# Fitting a minibinder to a bacterial DUF3224 protein

A phenylalanine sits on one of our target's strands, offering a binder the broad, greasy surface of its ring. It belongs to a bacterial DUF3224 domain-containing protein, and our binder is a 71-residue miniprotein. Every structure here is modelled, and every effect on binding is a computational judgment of that model, with nothing measured.

Here is the target: MSVADKFKLGSESYPVEGTITSITNTPTGATANVTGKAGHYGKVYLTYNFLVNPKHETQGSVTGIGRAITDDGEANEGIRNGVWTRDGHIMTVYSLDDVSDGLINFCVETWDFRDDSVKFEFSREQK

And here is the starting binder: SIDEEDIIEILEFEADGYTWYLVFYYEDGELKLAVVLEDEDGNEYELEVDEGISGSAVFSAMEELIEIAEN

Co-folded model of the target and the binder:
């Protein structure tokens, strides 16, 4: 199996659309909560901790924890680490998401602060 | 080479018998990514992702790096 096969989503892709449910400002950035649905993972609850790079105020790092509850009631969790950049009302997050089921996901997220939407594009490891 | 002061974050993972690093850094005010393969002997091979950061771009860089490391 090639590396590309391990990290690509299939044609049925697992897009996640979510909603920003809260933002709590902190002295060094913000904490944000997002909910939505993620294909095979079911309902997803995410908390992100953003740090602002003081040298580049529209860029920085992010750490977060996600929990997904599948339609069968099983829970999965994962840790996200990455970076973010913002241009106006659009923030892009690039992260590696390690889900507790042993699969690693590379994730690109597009946050739109005008409508509190988040769109996720996952590239998922298969084992 | 990338100055350590310009690095924002390094993400590490294991795949295909190699250790991988995704090195996010700033250059000229823009976010950039370098993909690094480390083999079992500790040799490192590196490629920059220049055409926009996406999962497919990362995977293409990883495939190219495996080819380099194995030849």

That ring is the target's F106, and the binder meets it with L22 and V58. Nearby, binder F24 and L31 rest against target V83 and Y94, while the binder's helix reaches target V3 and F7. We compare each mutant with the incumbent, the best design so far. Swaps always refer to binder residues.

## I8L/F24M/F59V

The computed verdict on I8L/F24M/F59V is detrimental. In the incumbent, strand residue I8 contacts target G60 and V83, F24 covers V83 and Y94, and helix residue F59 meets F7 and S123. The mutant cannot be placed reliably on the target. Losing aromatic surface may matter, but this comparison cannot separate the swaps.

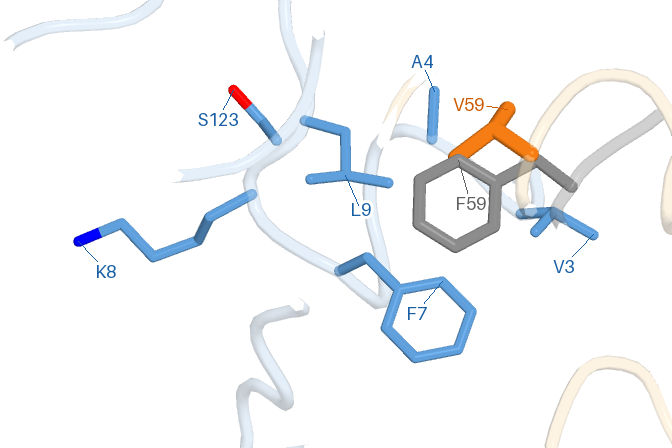
F59V near target V3, F7 and S123, with the old side chain gray, the new one orange and target residues blue. These views use one predicted model apiece and draw its polar contacts as dashes; the description keeps to bonds found in a majority of the models.

## F24W

For this binder, F24W is predicted to be binding-neutral. On the second strand, tryptophan keeps phenylalanine's contacts with target V83 and Y94 and also reaches F106, while binder L11 loses target G82. There seems to be room for a larger ring, with no net reward. We keep phenylalanine.

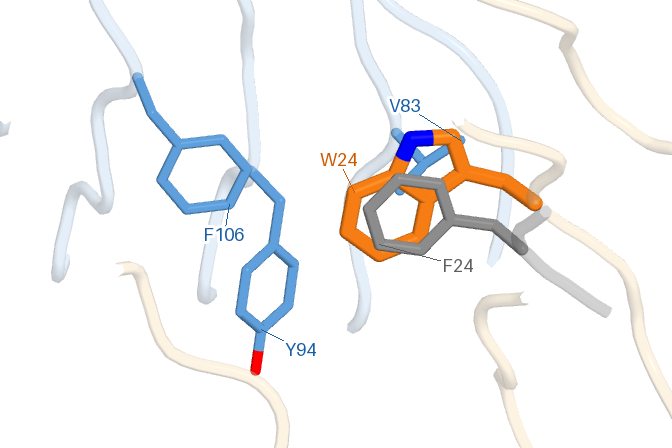
F24W with target V83, Y94 and F106.

## F24M

Predicted affinity for F24M goes down. Where the ring lay against target V83 and Y94, we now have a flexible chain and no dependable binding geometry. Methionine is hydrophobic too, so I infer that a flat, rigid shape matters here. This swap could also account for some of the first mutant's loss.

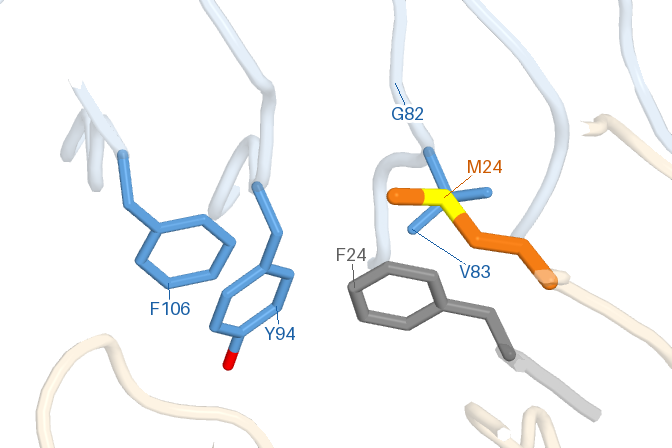
F24M with target V83, Y94 and F106.

## L31F/I53A/G55Y

L31F/I53A/G55Y is modelled as a compromised binder. Originally, strand residue L31 touches target V83 and Y94, loop residue I53 touches Y94, and helix residue G55 grazes F106 and S123. Adding rings while trimming I53 may upset that fit, but the mutant's placement is too uncertain to tell us which swap is responsible.

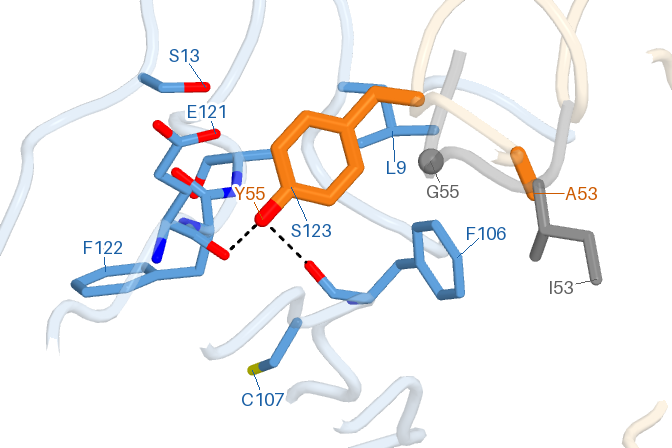
G55Y and I53A near target L9, F106 and S123.

## E9D/A15Q/E30I

The computed verdict on E9D/A15Q/E30I is inconsequential. Position 9 still only skims the target, and position 30 has no lasting contact either way. At position 15, on the first strand, alanine's contact with target F7 gives way to glutamine brushing I104 and E125. Binder I53 gains target F106, while binder D16 loses its salt bridge to K6. These changes may offset one another, and the incumbent stays.

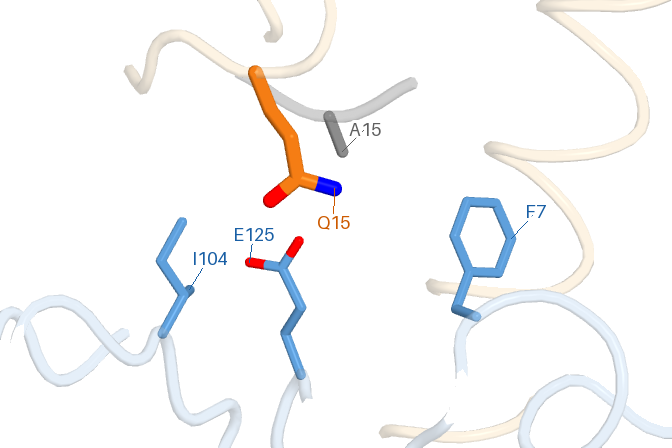
A15Q with target F7, I104 and E125.

## L22R/V58R/E63D

L22R/V58R/E63D is predicted to hinder binding. Strand residue L22 and helix residue V58 both lean on target F106, while E63 lightly brushes S2, V3 and A4. The mutant finds no convincing position. Burying charged arginines in that greasy patch is a plausible cost, though E63D may contribute too.

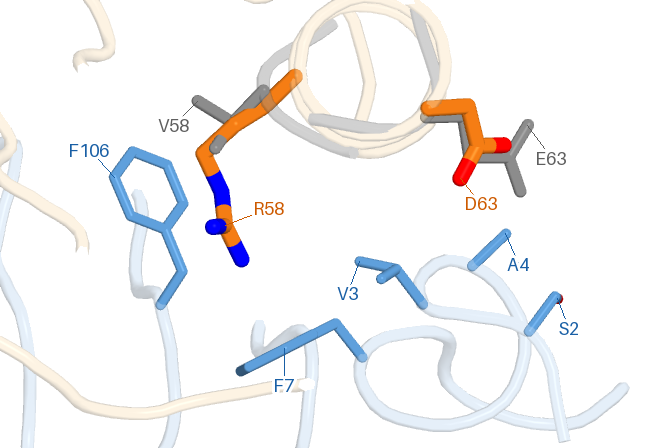
V58R and E63D, laid onto the earlier design's pose, near target V3, F7 and F106.

## F24Y

Predicted affinity for F24Y stays about the same. Tyrosine adds a hydroxyl to the ring that faces target V83 and Y94. The modelled complex is uncertain, however, so we cannot say where that hydroxyl goes, and we should treat the tie cautiously. Phenylalanine stays.

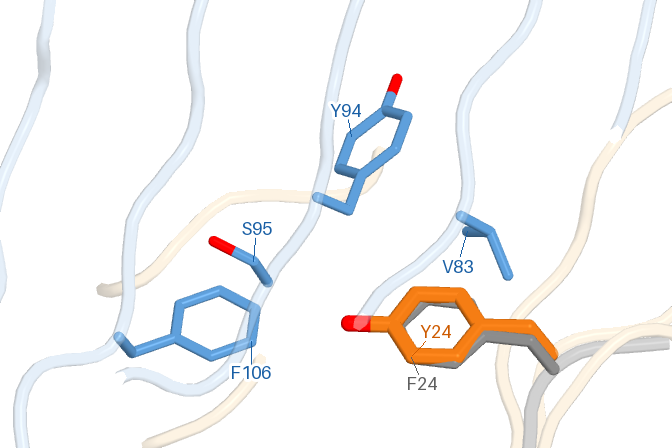
F24Y with target V83, Y94 and F106.

## W20F

W20F behaves in the model as an improved binder. Neither ring at this second-strand position makes sustained contact with the target, so direct contacts don't explain it. Elsewhere, binder I53 picks up target F106. Perhaps the smaller ring lets the binder settle differently. W20F becomes our incumbent.

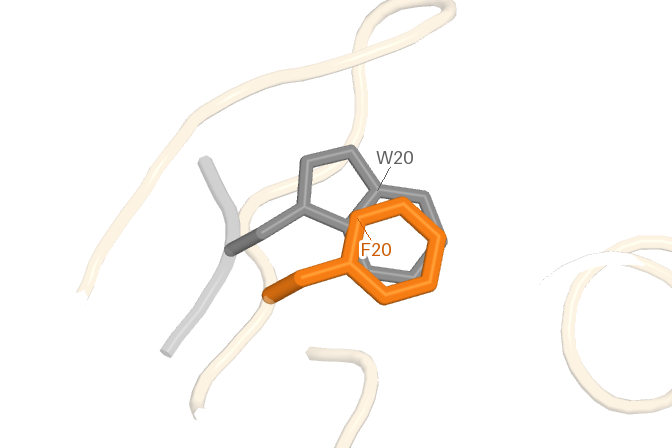
W20F, with no target residue close enough to be drawn.

## E63D

The computed verdict on E63D alone is detrimental. The helix glutamate just grazes target V3, and with aspartate the complex is no longer well defined. We have kept the charge and removed one methylene from a marginal contact, which offers little explanation for the loss.

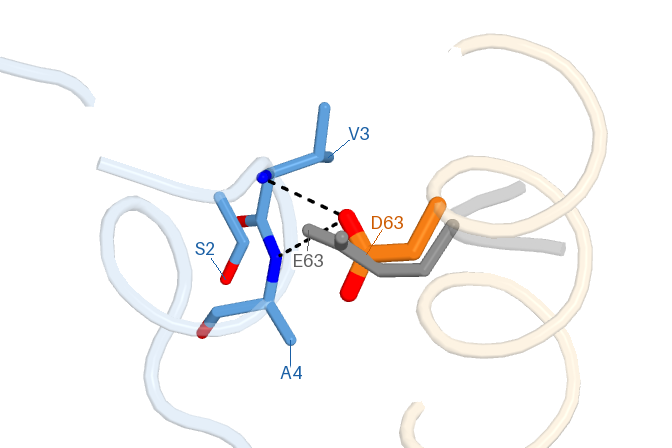
E63D with target S2, V3 and A4.

## G55A

G55A is predicted to hinder binding severely. Glycine, in the binder's helix, lies just within reach of target L9 and F106, and the alanine mutant has no trustworthy placement. Alanine usually suits a helix, so the methyl group may be awkward in this incumbent's particular arrangement, but we cannot see a clash directly.

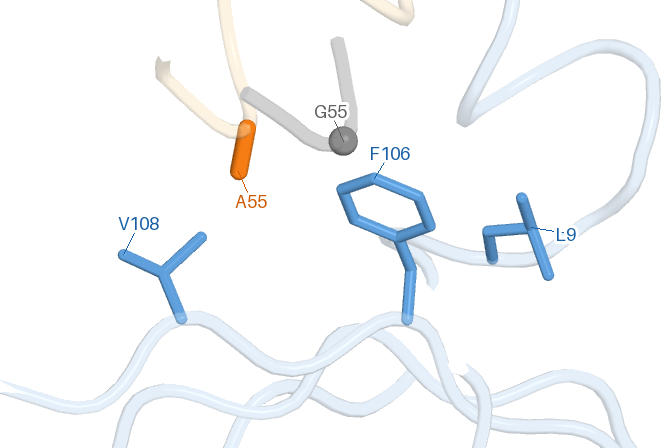
G55A with target L9, F106 and V108.

## F24Y on the W20F background

Predicted affinity for F24Y goes down on this background. Tyrosine retains the contacts with target V83 and Y94, while binder L31 gains T85 and E63 closes on V3. Those contacts don't explain the decline. A hydroxyl can be costly to bury, but given the earlier tie, any such cost appears to depend on context.

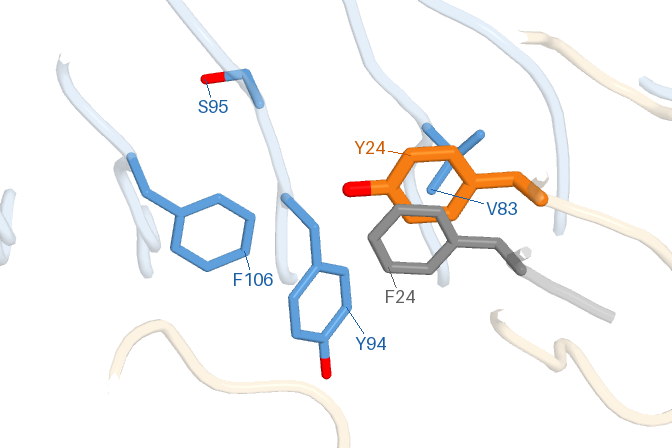
F24Y with target V83, Y94 and F106.

## Y26S

Y26S is modelled as a greatly improved binder. On the second strand, tyrosine rests against target H56 and Q59, whereas serine hydrogen-bonds to both. Binder L31 also gains target T85. My reading is that this polar edge suits a small hydrogen-bonding group better than a bulky ring, perhaps letting its neighbours approach more closely. The incumbent is now W20F/Y26S.

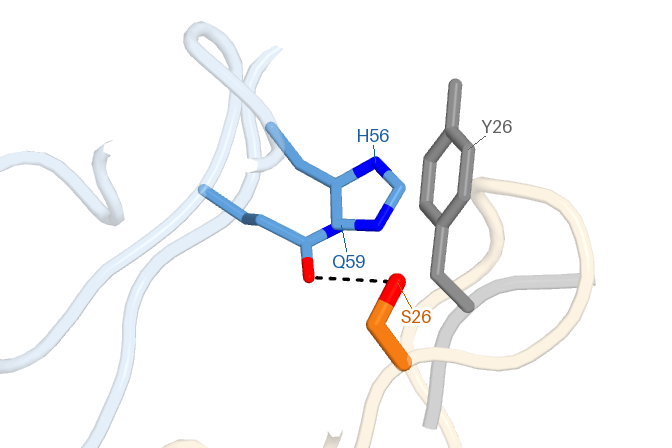
Y26S with target H56 and Q59.

## I8R

The computed verdict on I8R is strongly detrimental. Isoleucine on the first strand nestles against target Q59, G60 and V83. Arginine gives that up for a hydrogen bond to H56, and the salt bridge from binder E5 to target K55 disappears. The new bond seems poor compensation for a snug hydrophobic fit.

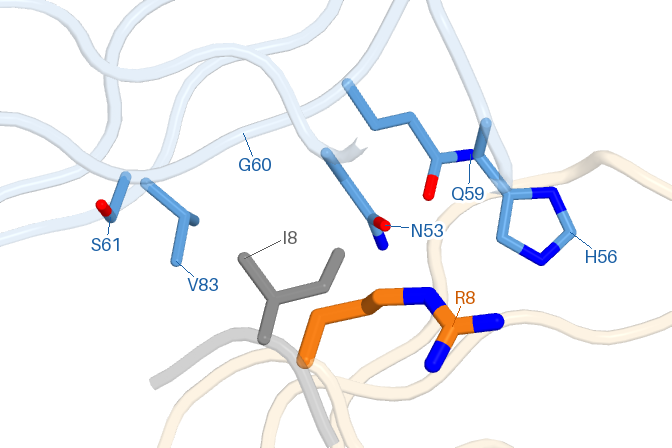
I8R with target H56, Q59, G60 and V83.

## V58W

V58W is predicted to hinder binding badly. Valine and tryptophan both reach from the helix to target F106, so a change of partner is not the explanation. I suspect the indole is too bulky for the space. The earlier mutant carrying the long arginine here is consistent with that, though it had other swaps.

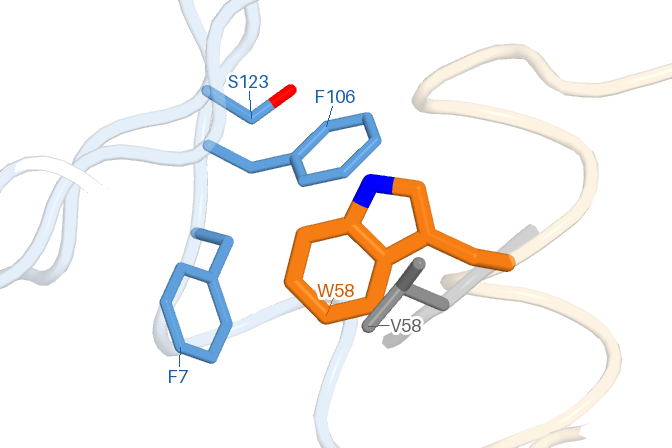
V58W with target F7, F106 and S123.

## L11M/E14Q/E63Q

Predicted affinity for L11M/E14Q/E63Q falls sharply. On the first strand, methionine keeps leucine's contacts with target N81 and L96 and adds G82, while Q14 brushes G102 and I104, where glutamate had no steady partner. Q63 trades side-chain packing against V3 for contact with S2 and a hydrogen bond to the V3 backbone. Nothing here clearly explains the drop. The mutant does lose negative charge, but we cannot isolate that effect.

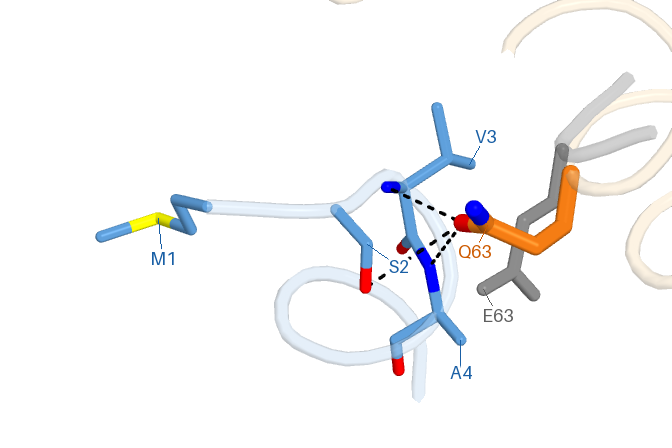
E63Q with target S2, V3 and A4.

## E9N/G55A/E63D

E9N/G55A/E63D behaves in the model as an improved binder. Strand residue 9 shifts from target V83 to S61, and its asparagine hydrogen-bonds to the G82 backbone. A55 settles against F106, which glycine only grazed. D63 keeps V3, adds S2 and hydrogen-bonds to the V3 backbone, while binder F59 gains A4.

Recall that G55A and E63D each lowered predicted binding alone, before Y26S was present. The new background, E9N or the combination may account for the reversal, so no single swap earns the credit. We carry all three forward.

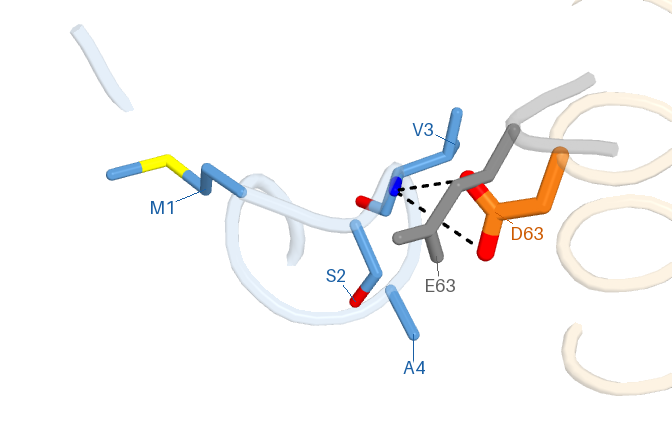
E63D with target S2, V3 and A4.

## The resulting design

The best design overall is E9N/W20F/Y26S/G55A/E63D. Its predicted binding is far better than the starting binder's, and its interface is modelled with confidence.

Here is its sequence: SIDEEDIINILEFEADGYTFYLVFYSEDGELKLAVVLEDEDGNEYELEVDEGISASAVFSAMDELIEIAEN

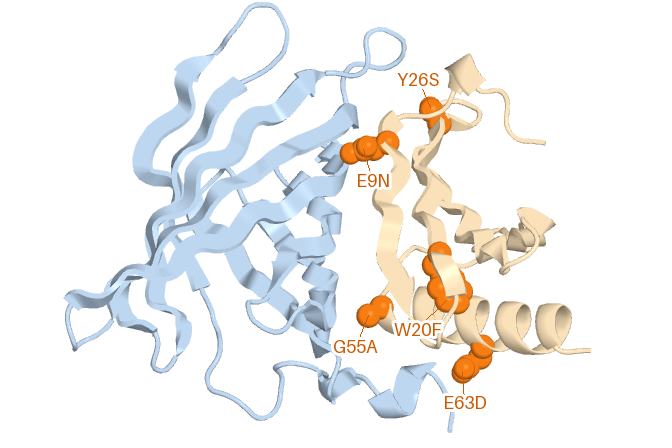
The final complex, with the target pale blue, the binder pale orange and side chains that differ from the start as orange spheres.

## What this target wants

The predictions favor a hydrophobic centre with carefully sized side chains. Target F106 takes compact aliphatic partners at binder positions 22 and 58, joined by A55 in the final context. Target V83 and Y94 take an aromatic ring at 24, preferably phenylalanine, supported by I8, L31 and I53. Binder L11 and F13 cover target L96, while F59 and M62 meet the target's helix around V3.

At the edges, the predictions favor short polar groups, most clearly serine at 26 facing target Q59. In the final model, binder N9 and D63 hydrogen-bond to the target's backbone, and E5 and D16 pair with target K55 and K6. Away from the interface, phenylalanine is preferred to tryptophan at 20.

The predictions argue against arginine at 8, tryptophan at 58 and methionine at 24. They also caution us against assuming that extra contacts mean tighter binding, or that G55A and E63D will transfer without the swaps around them.